The target was a polymerase nucleotidyl transferase domain-containing protein.

Target sequence: MERKNHIVLPKDKIAEFCKRHHIRKLSLFGSCLHGDFGPESDIDLLVEFEPEHIPGLITLSGMEIELSEIIGRNVDLRTPEDLSRYFRKEVVESAEVQYVQ

Starting nanobody, numbered sequentially along the chain: ELQLVESGGGLVQAGGSLTVSCAASGRTDDIALMGWSRQAPGKERELVAGIDRSGSTDYADTVKGRFTISRDNAKNTLYLQMNSLKPEDTAMYYCAAWLSEPYAKNSRYWGQGTQVTVSG

In silico complex, binder last:
Amino acid sequence: MERKNHIVLPKDKIAEFCKRHHIRKLSLFGSCLHGDFGPESDIDLLVEFEPEHIPGLITLSGMEIELSEIIGRNVDLRTPEDLSRYFRKEVVESAEVQYVQ
Amino acid sequence: ELQLVESGGGLVQAGGSLTVSCAASGRTDDIALMGWSRQAPGKERELVAGIDRSGSTDYADTVKGRFTISRDNAKNTLYLQMNSLKPEDTAMYYCAAWLSEPYAKNSRYWGQGTQVTVSG
């Protein structure tokens, strides 16, 4: 069995969180996919919201805190629009999906 | 490389006002979001104000109506005007910036912080 150094996320809790916050898709990206991941690394998550429920910055920061508690690690929560247009396509295409509606 | 340097913290009496500043230097074109976080002793760091690329702002309920975030793009400087200060606002105030770049080891930059102490 070939295993990268991925964090195994609690699927049921993640799904419940996503439903409550109107999240359409949640994916892992960044160092957790590419081998630089260690015990003190942040979890980079890419989030896509339902179009009618795009939160503001403060609400998004609160979601980071809540997800960090659920996962037990610090979370860096980003939207595709937060990514540089030069890297956005590559990141979205290579992200490892954790939840999708 | 992006660097963030805060200034303007100090001691102020309850009901007073204070403005803190954050100078950004380096290549600032890649900043997607900026904000002010604060951390009081024994508490979790919290984002209290944010501003996006379009200039849209957002505030925590605990500071809404009292704090104003703004940015001077010509000077690459972020401001937080704090009015009607309360002892509960006492904290280290950190400037934060989120880059658009993926996979960056430093996806978020912090300044060193500036202390705001509200007495009385």
């Amino acid at each position: 069995m070939e295993r990268k150094n991925h964090i195994v996320l609690p699927k049921d809790k993640i799904a419940e969180f996503c439903k409550r916050h109107h999240i359409r898709k949640l994916s892992l990206f960044g160092s957790c996919l590419h081998g630089d991941f260690g015990p003190e690394s942040d979890i980079d998550l890419l989030v896509e919201f339902e179009p009618e429920h795009i939160p503001g910055l403060i609400t998004l920061s609160g979601m980071e805190i809540e997800l960090s508690e659920i996962i037990g690690r610090n979370v860096d929560l980003r939207t595709p629009e937060d990514l540089s247009r030069y890297f956005r396509k590559e990141v979205v295409e290579s992200a490892e999906v954790q939840y999708v509606q | 490389e992006l660097q963030l340097v805060e200034s303007g913290g100090g001691l102020v009496q309850a009901g007073g006002s204070l403005t803190v500043s954050c100078a950004a230097s380096g290549r600032t074109d890649d900043i997607a979001l900026m904000g002010w976080s604060r951390q009081a002793p024994g508490k979790e760091r919290e984002l209290v104000a944010g501003i996006d690329r379009s200039g849209s702002t957002d505030y925590a309920d605990t500071v809404k109506g009292r704090f104003t975030i703004s940015r001077d793009n010509a000077k690459n400087t972020l401001y937080l005007q704090m009015n009607s200060l309360k002892p509960e606002d006492t904290a280290m105030y950190y400037c934060a910036a989120w880059l658009s770049e993926p996979y960056a080891k430093n996806s978020r930059y912090w300044g060193q912080g500036t202390q705001v102490t509200v007495s009385g």

All structures and binding outcomes described here were computed by a predictive model, and none was measured.

The first round swapped D to Y at position 58, in the binder's CDR2. The starting design had no reliable placement on the target, so no contacts could be assigned to D58. The variant was predicted to bind worse. It could not be placed reliably either, leaving no structural explanation, and the starting design remained the baseline.

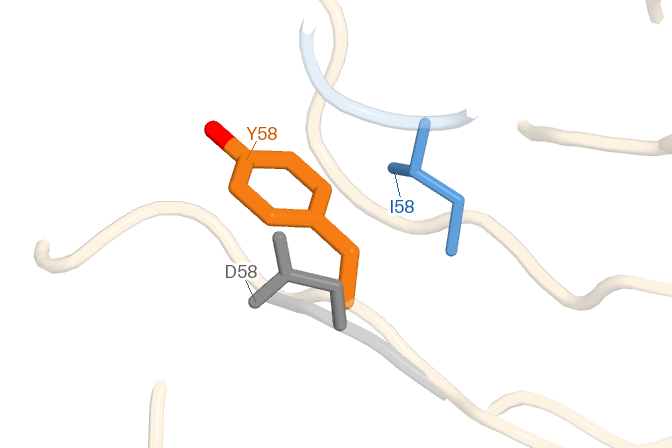
The swap of D to Y at position 58 is shown with target I58, with the old side chain gray, the new one orange and the target blue. These views use one predicted model apiece and draw its polar contacts as dashes; only those that persist from model to model count as bonds in the text.

The second round combined D to Y at position 58 with S to Y at position 107, in CDR3. Neither original residue had a defined partner. The pair underperformed in silico and was dropped. The pose was still uncertain, so the role of either tyrosine could not be read from it.

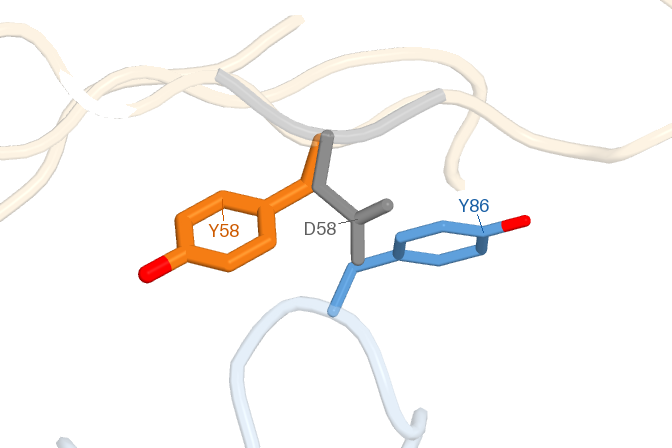
The swap of D to Y at position 58 is shown with target Y86.

Round three made two CDR3 swaps, E to I at position 101 and P to F at position 102, again with no known contacts for the old residues. Together they were predicted to be harmful. The added hydrophobic surface brought no dependable pose, and the baseline was unchanged.

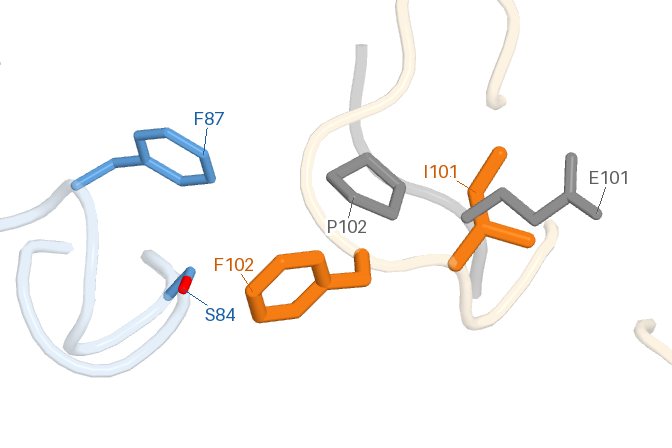
E to I at position 101 and P to F at position 102 appear with target S84 and F87.

Round four changed D to R at position 52, a CDR2 site whose contacts were likewise undefined. The variant outperformed the starting design in silico and became the baseline. It adopted a credible pose, in which R52 lay against target L57 and formed a salt bridge with target D82. Arginine probably suited this spot because its long aliphatic stem could cover the leucine while its positive tip reached a carboxylate that aspartate would have repelled.

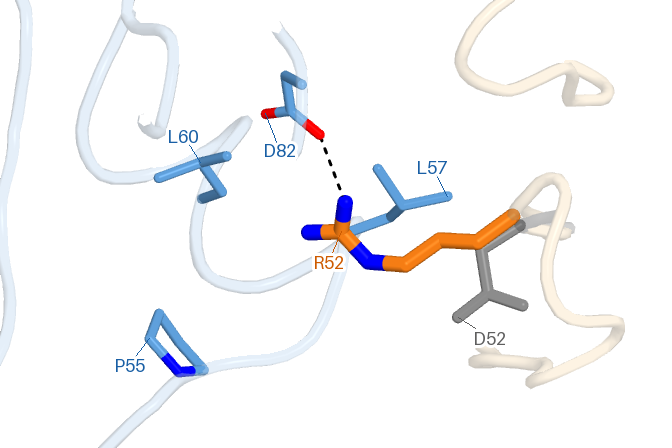
D to R at position 52 is drawn with target P55, L57, L60 and D82.

In round five, G to F at position 50 accompanied R to Y at position 52. Binder G50 had only grazed target L57, whereas R52 had engaged both L57 and D82. Predicted binding was far worse, and the pair was rejected. The pose became unreliable. Tyrosine could not keep the salt bridge, and a phenyl ring in place of glycine may have crowded L57, but the two effects were not separated.

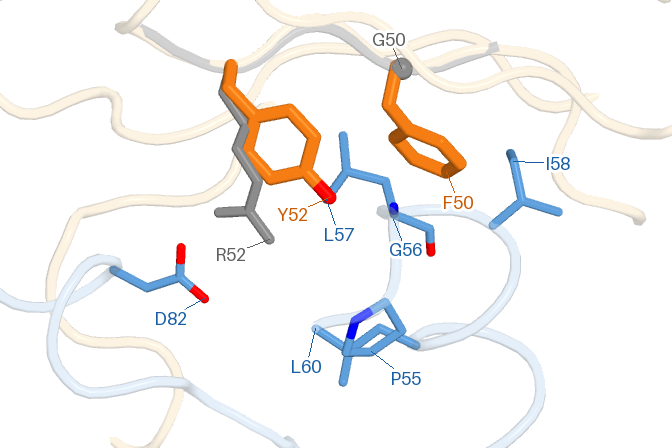
G to F at position 50 and R to Y at position 52 appear with target residues including L57, I58 and D82.

Round six tested S to A at position 100, in CDR3. The serine had rested against target S84, with a hydrogen bond joining their backbones. The swap was predicted to be harmless but offered no gain and was not kept. A100 still touched S84, though without the hydrogen bond, suggesting that neither this bond nor the serine hydroxyl was essential.

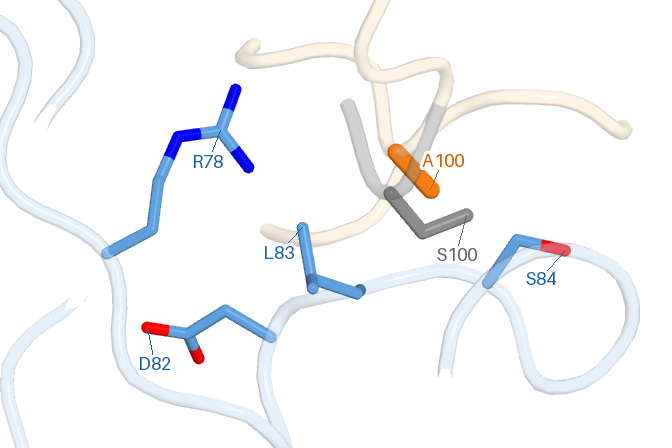
S to A at position 100 is shown with target R78, D82, L83 and S84.

Round seven swapped D to N at position 58. In the baseline, binder D58 sat against target G56 and I58 and hydrogen-bonded to the backbone of target L57 and I58. The variant underperformed in silico and was set aside. It had no trustworthy pose. Asparagine is close to aspartate in size, so the likely requirement was the charged carboxylate, whose oxygens can both accept hydrogen bonds from backbone NH groups.

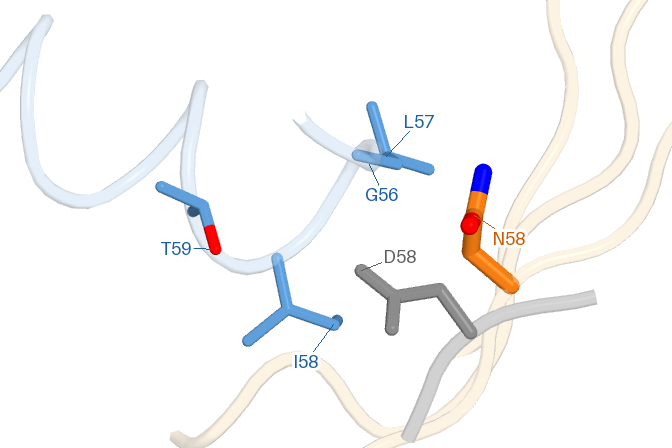
D to N at position 58 is drawn with target G56, L57, I58 and T59.

Round eight tried D to F at position 58, replacing the same contacts with target G56, L57 and I58. This swap was predicted to be very harmful and was discarded. The binder could no longer be placed with confidence. Phenylalanine is bulky and its side chain lacks hydrogen-bonding groups, which plausibly made it a poorer partner for exposed backbone than even asparagine.

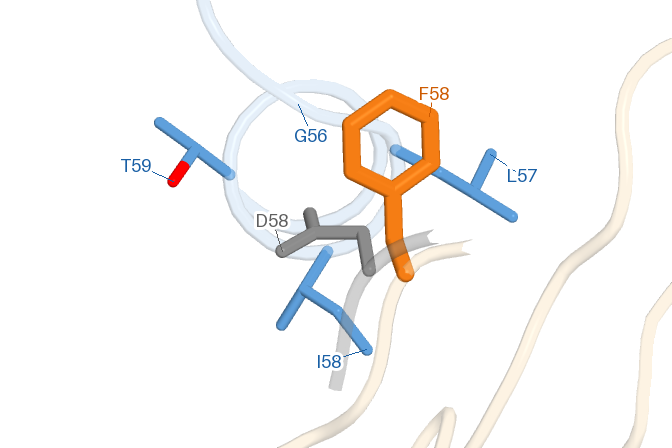
D to F at position 58 is drawn with target G56, L57, I58 and T59.

Round nine paired G to L at position 50 with S to N at position 100. The glycine had lightly touched target L57, and the serine had contacted target S84. The variant was predicted to bind worse, so the baseline stood. Its placement was uncertain. As in round five, a larger residue at position 50 may have lacked room, although neither round tested that change alone.

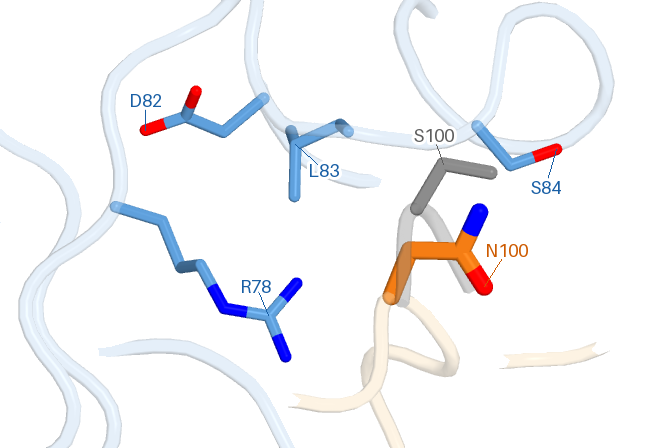
S to N at position 100 appears with target R78, D82, L83 and S84.

In round ten, L to T at position 33, in CDR1, was combined with S to A at position 100. Binder L33 had leaned on target L57, and S100 on target S84. The variant performed about as well as the baseline in silico and was not adopted. T33 and A100 kept those respective partners, implying that a smaller side chain sufficed for each contact.

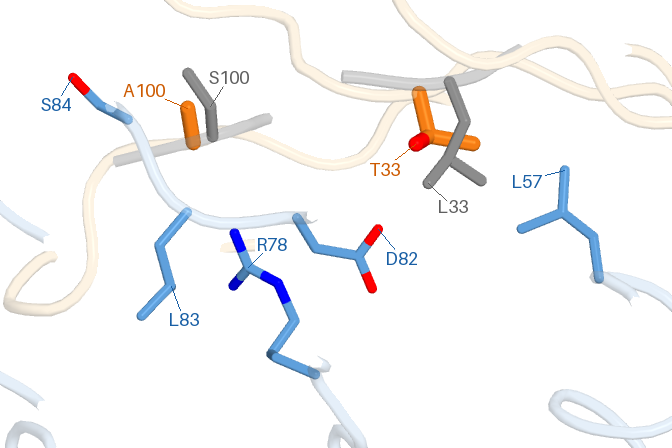
L to T at position 33 and S to A at position 100 appear with target residues including L57, D82 and S84.

Round eleven changed Y to M at position 59, in CDR2, where the tyrosine had made only glancing contact with target I58. The swap was predicted to be harmless, with no advantage, and Y59 was retained. Methionine brushed I58 just as lightly, consistent with a position at the edge of the interface.

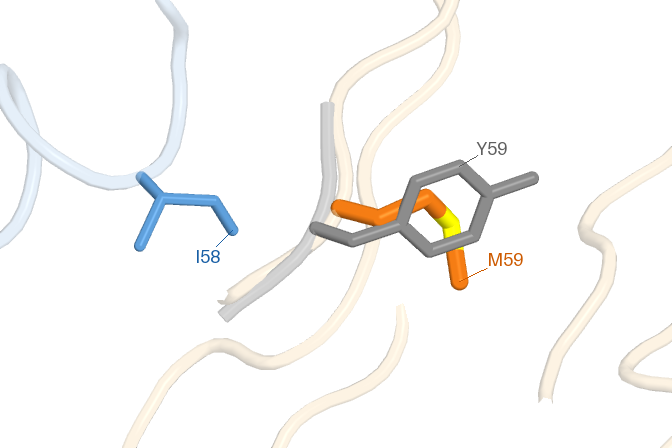
Y to M at position 59 is shown with target I58.

Round twelve swapped P to L at position 102. This CDR3 proline had nestled against a hydrophobic patch formed by target F29, F87 and V91. The variant underperformed in silico and was dropped. No reliable pose remained. Since phenylalanine here had also been part of an unfavorable pair, hydrophobicity alone seemed insufficient, and proline's compact ring may have both fitted the patch and held the loop in shape.

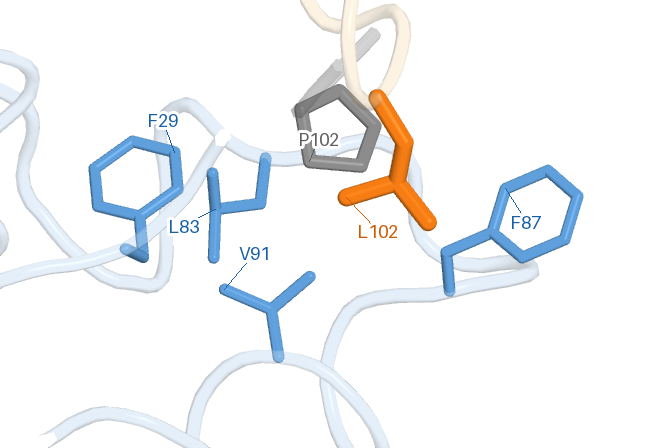
P to L at position 102 is drawn with target F29, L83, F87 and V91.

Round thirteen combined L to T at position 33 with E to D at position 101. Binder L33 had contacted target L57, while E101 had no consistent partner. The pair was predicted to be helpful, and both swaps joined R52 in the baseline. T33 preserved the L57 contact, and D101 just reached target F87. The neutral result of round ten hinted that the shorter acid mattered, but it was not tested alone, and these modest contacts did not explain the gain.

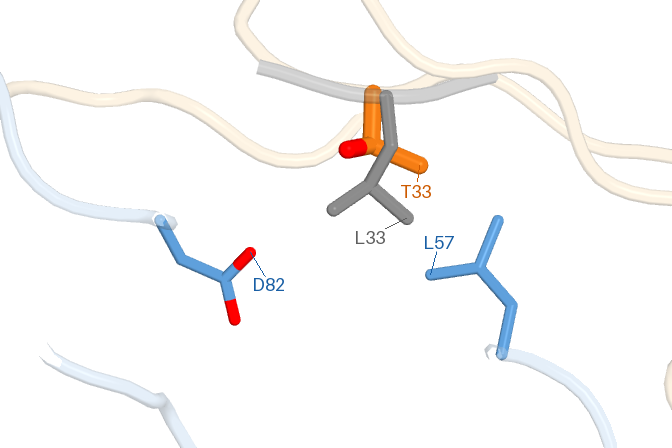
L to T at position 33 is shown with target L57 and D82.

Round fourteen tested R to G at position 108, in CDR3. The arginine had formed salt bridges with target E64 and D76. The variant was predicted to bind worse, and R108 stayed. The pose became uncertain, probably because glycine removed a positive anchor on this acidic patch, and perhaps also because it loosened the loop.

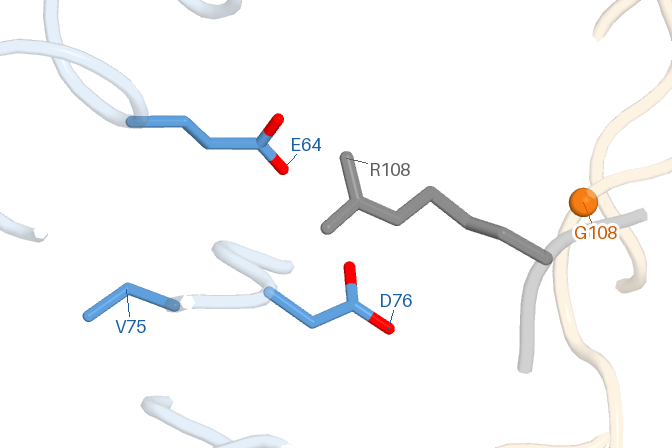
R to G at position 108 appears with target E64, V75 and D76.

Round fifteen swapped W to R at position 98, where the CDR3 tryptophan had only skimmed target D76. The variant outperformed the baseline in silico by a wide margin and replaced it. R98 formed salt bridges with target E64 and D76 and lay against target R78, despite their like charges. Elsewhere, binder A32 gained contact with target D82, and binder P102 lost contact with target F29. Pairing with the acids apparently outweighed any repulsion from R78, making use of charges that tryptophan could not complement.

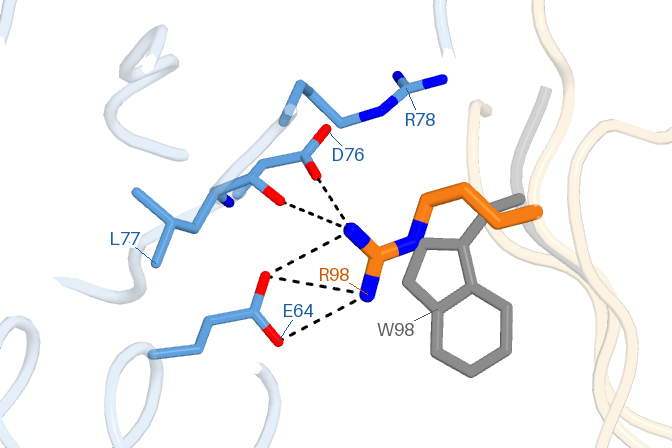
W to R at position 98 is drawn with target E64, D76, L77 and R78.

Round sixteen brought Y to D at position 59 together with S to K at position 100. Binder Y59 had grazed target I58, and S100 had met target S84 through packing and a backbone hydrogen bond. The combination was predicted to be harmful and was not kept. Both new residues retained those contacts, but others shifted. Binder D101 settled against target F87, binder P102 traded target V91 for F29 and L83, and binder A32 left target D82. Lysine near target R78 may have disturbed the loop, although the new acid at position 59 could also have contributed.

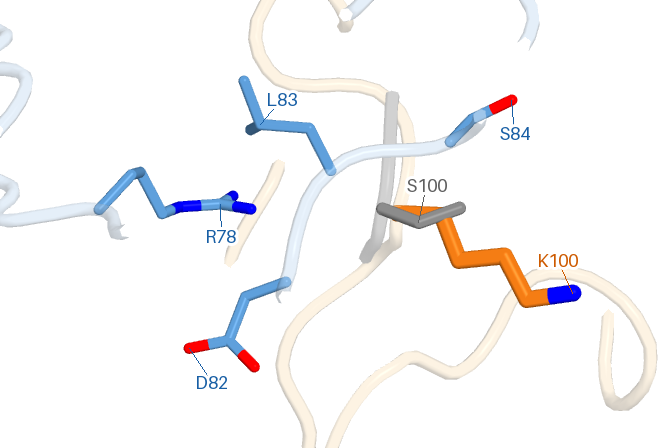
S to K at position 100 is shown with target R78, D82, L83 and S84.

Round seventeen paired D to Y at position 101 with S to E at position 107. Binder D101 had lightly touched target R78 and F87, and S107 had hydrogen-bonded to target D76. The variant underperformed in silico, leaving the baseline in place. Y101 lay against target F29, L83 and V91 and made backbone hydrogen bonds with D82 and S84, while binder S54 and Y103 gained bonds to target E81 and S84, respectively. However, E107 had no stable partner, and binder S100, P102 and R108 lost their respective links to the S84 backbone, V91 and the V75 backbone on the target. The new contacts apparently did not repay the cost of rearranging CDR3 or of placing an acid near target D76.

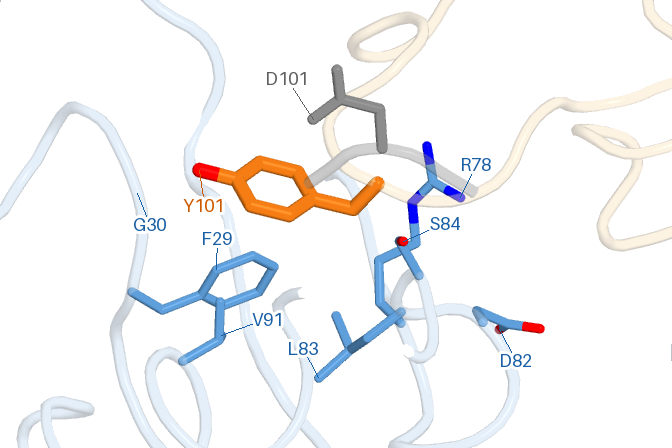
D to Y at position 101 appears with target residues including F29, D82, L83, S84 and V91.

The best design was the baseline established in round fifteen. It carried L to T at position 33, D to R at position 52, W to R at position 98 and E to D at position 101. It was predicted to bind far better than the start, and its interface was modelled with moderate confidence.

Final sequence: ELQLVESGGGLVQAGGSLTVSCAASGRTDDIATMGWSRQAPGKERELVAGIRRSGSTDYADTVKGRFTISRDNAKNTLYLQMNSLKPEDTAMYYCAARLSDPYAKNSRYWGQGTQVTVSG

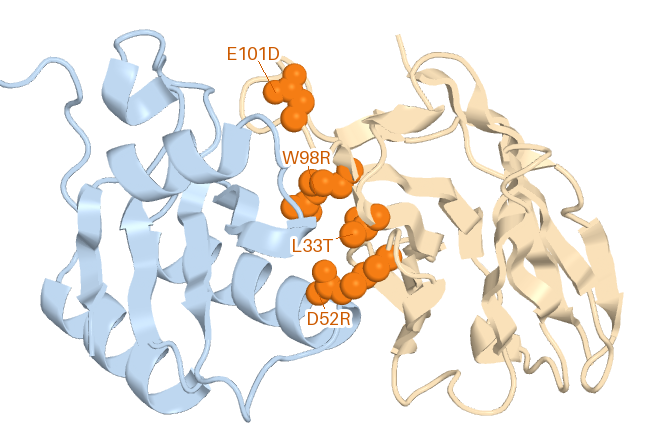
The whole final complex is shown with the target pale blue, the binder pale orange and the side chains that differ from the start as orange spheres.

Overall, the predictions favored a binder that met the target's acidic residues with arginines. Binder R52 paired with target D82, R98 with E64 and D76, and R108 with E64, supported by a hydrogen bond from binder S107 to D76. They also favored aspartate at binder position 58, against the backbone of target L57 and I58, and proline at position 102, which joined binder Y103 on target F87 and V91. Further packing came from binder A32 on target D82, T33 on L57, and framework L47 on I58 and S61, while the backbones of binder L99 and S100 bonded to target R78 and S84.

The models tolerated leucine or threonine at binder position 33, tyrosine or methionine at 59, and serine or alanine at 100. They disfavored removing the interface arginines, replacing D58 even with asparagine, and exchanging P102 for a larger hydrophobic residue. Bulk at position 50, an acid at 59 or 107, longer side chains at 100 and large hydrophobic residues at 101 also looked best avoided, although those swaps were seen only in pairs.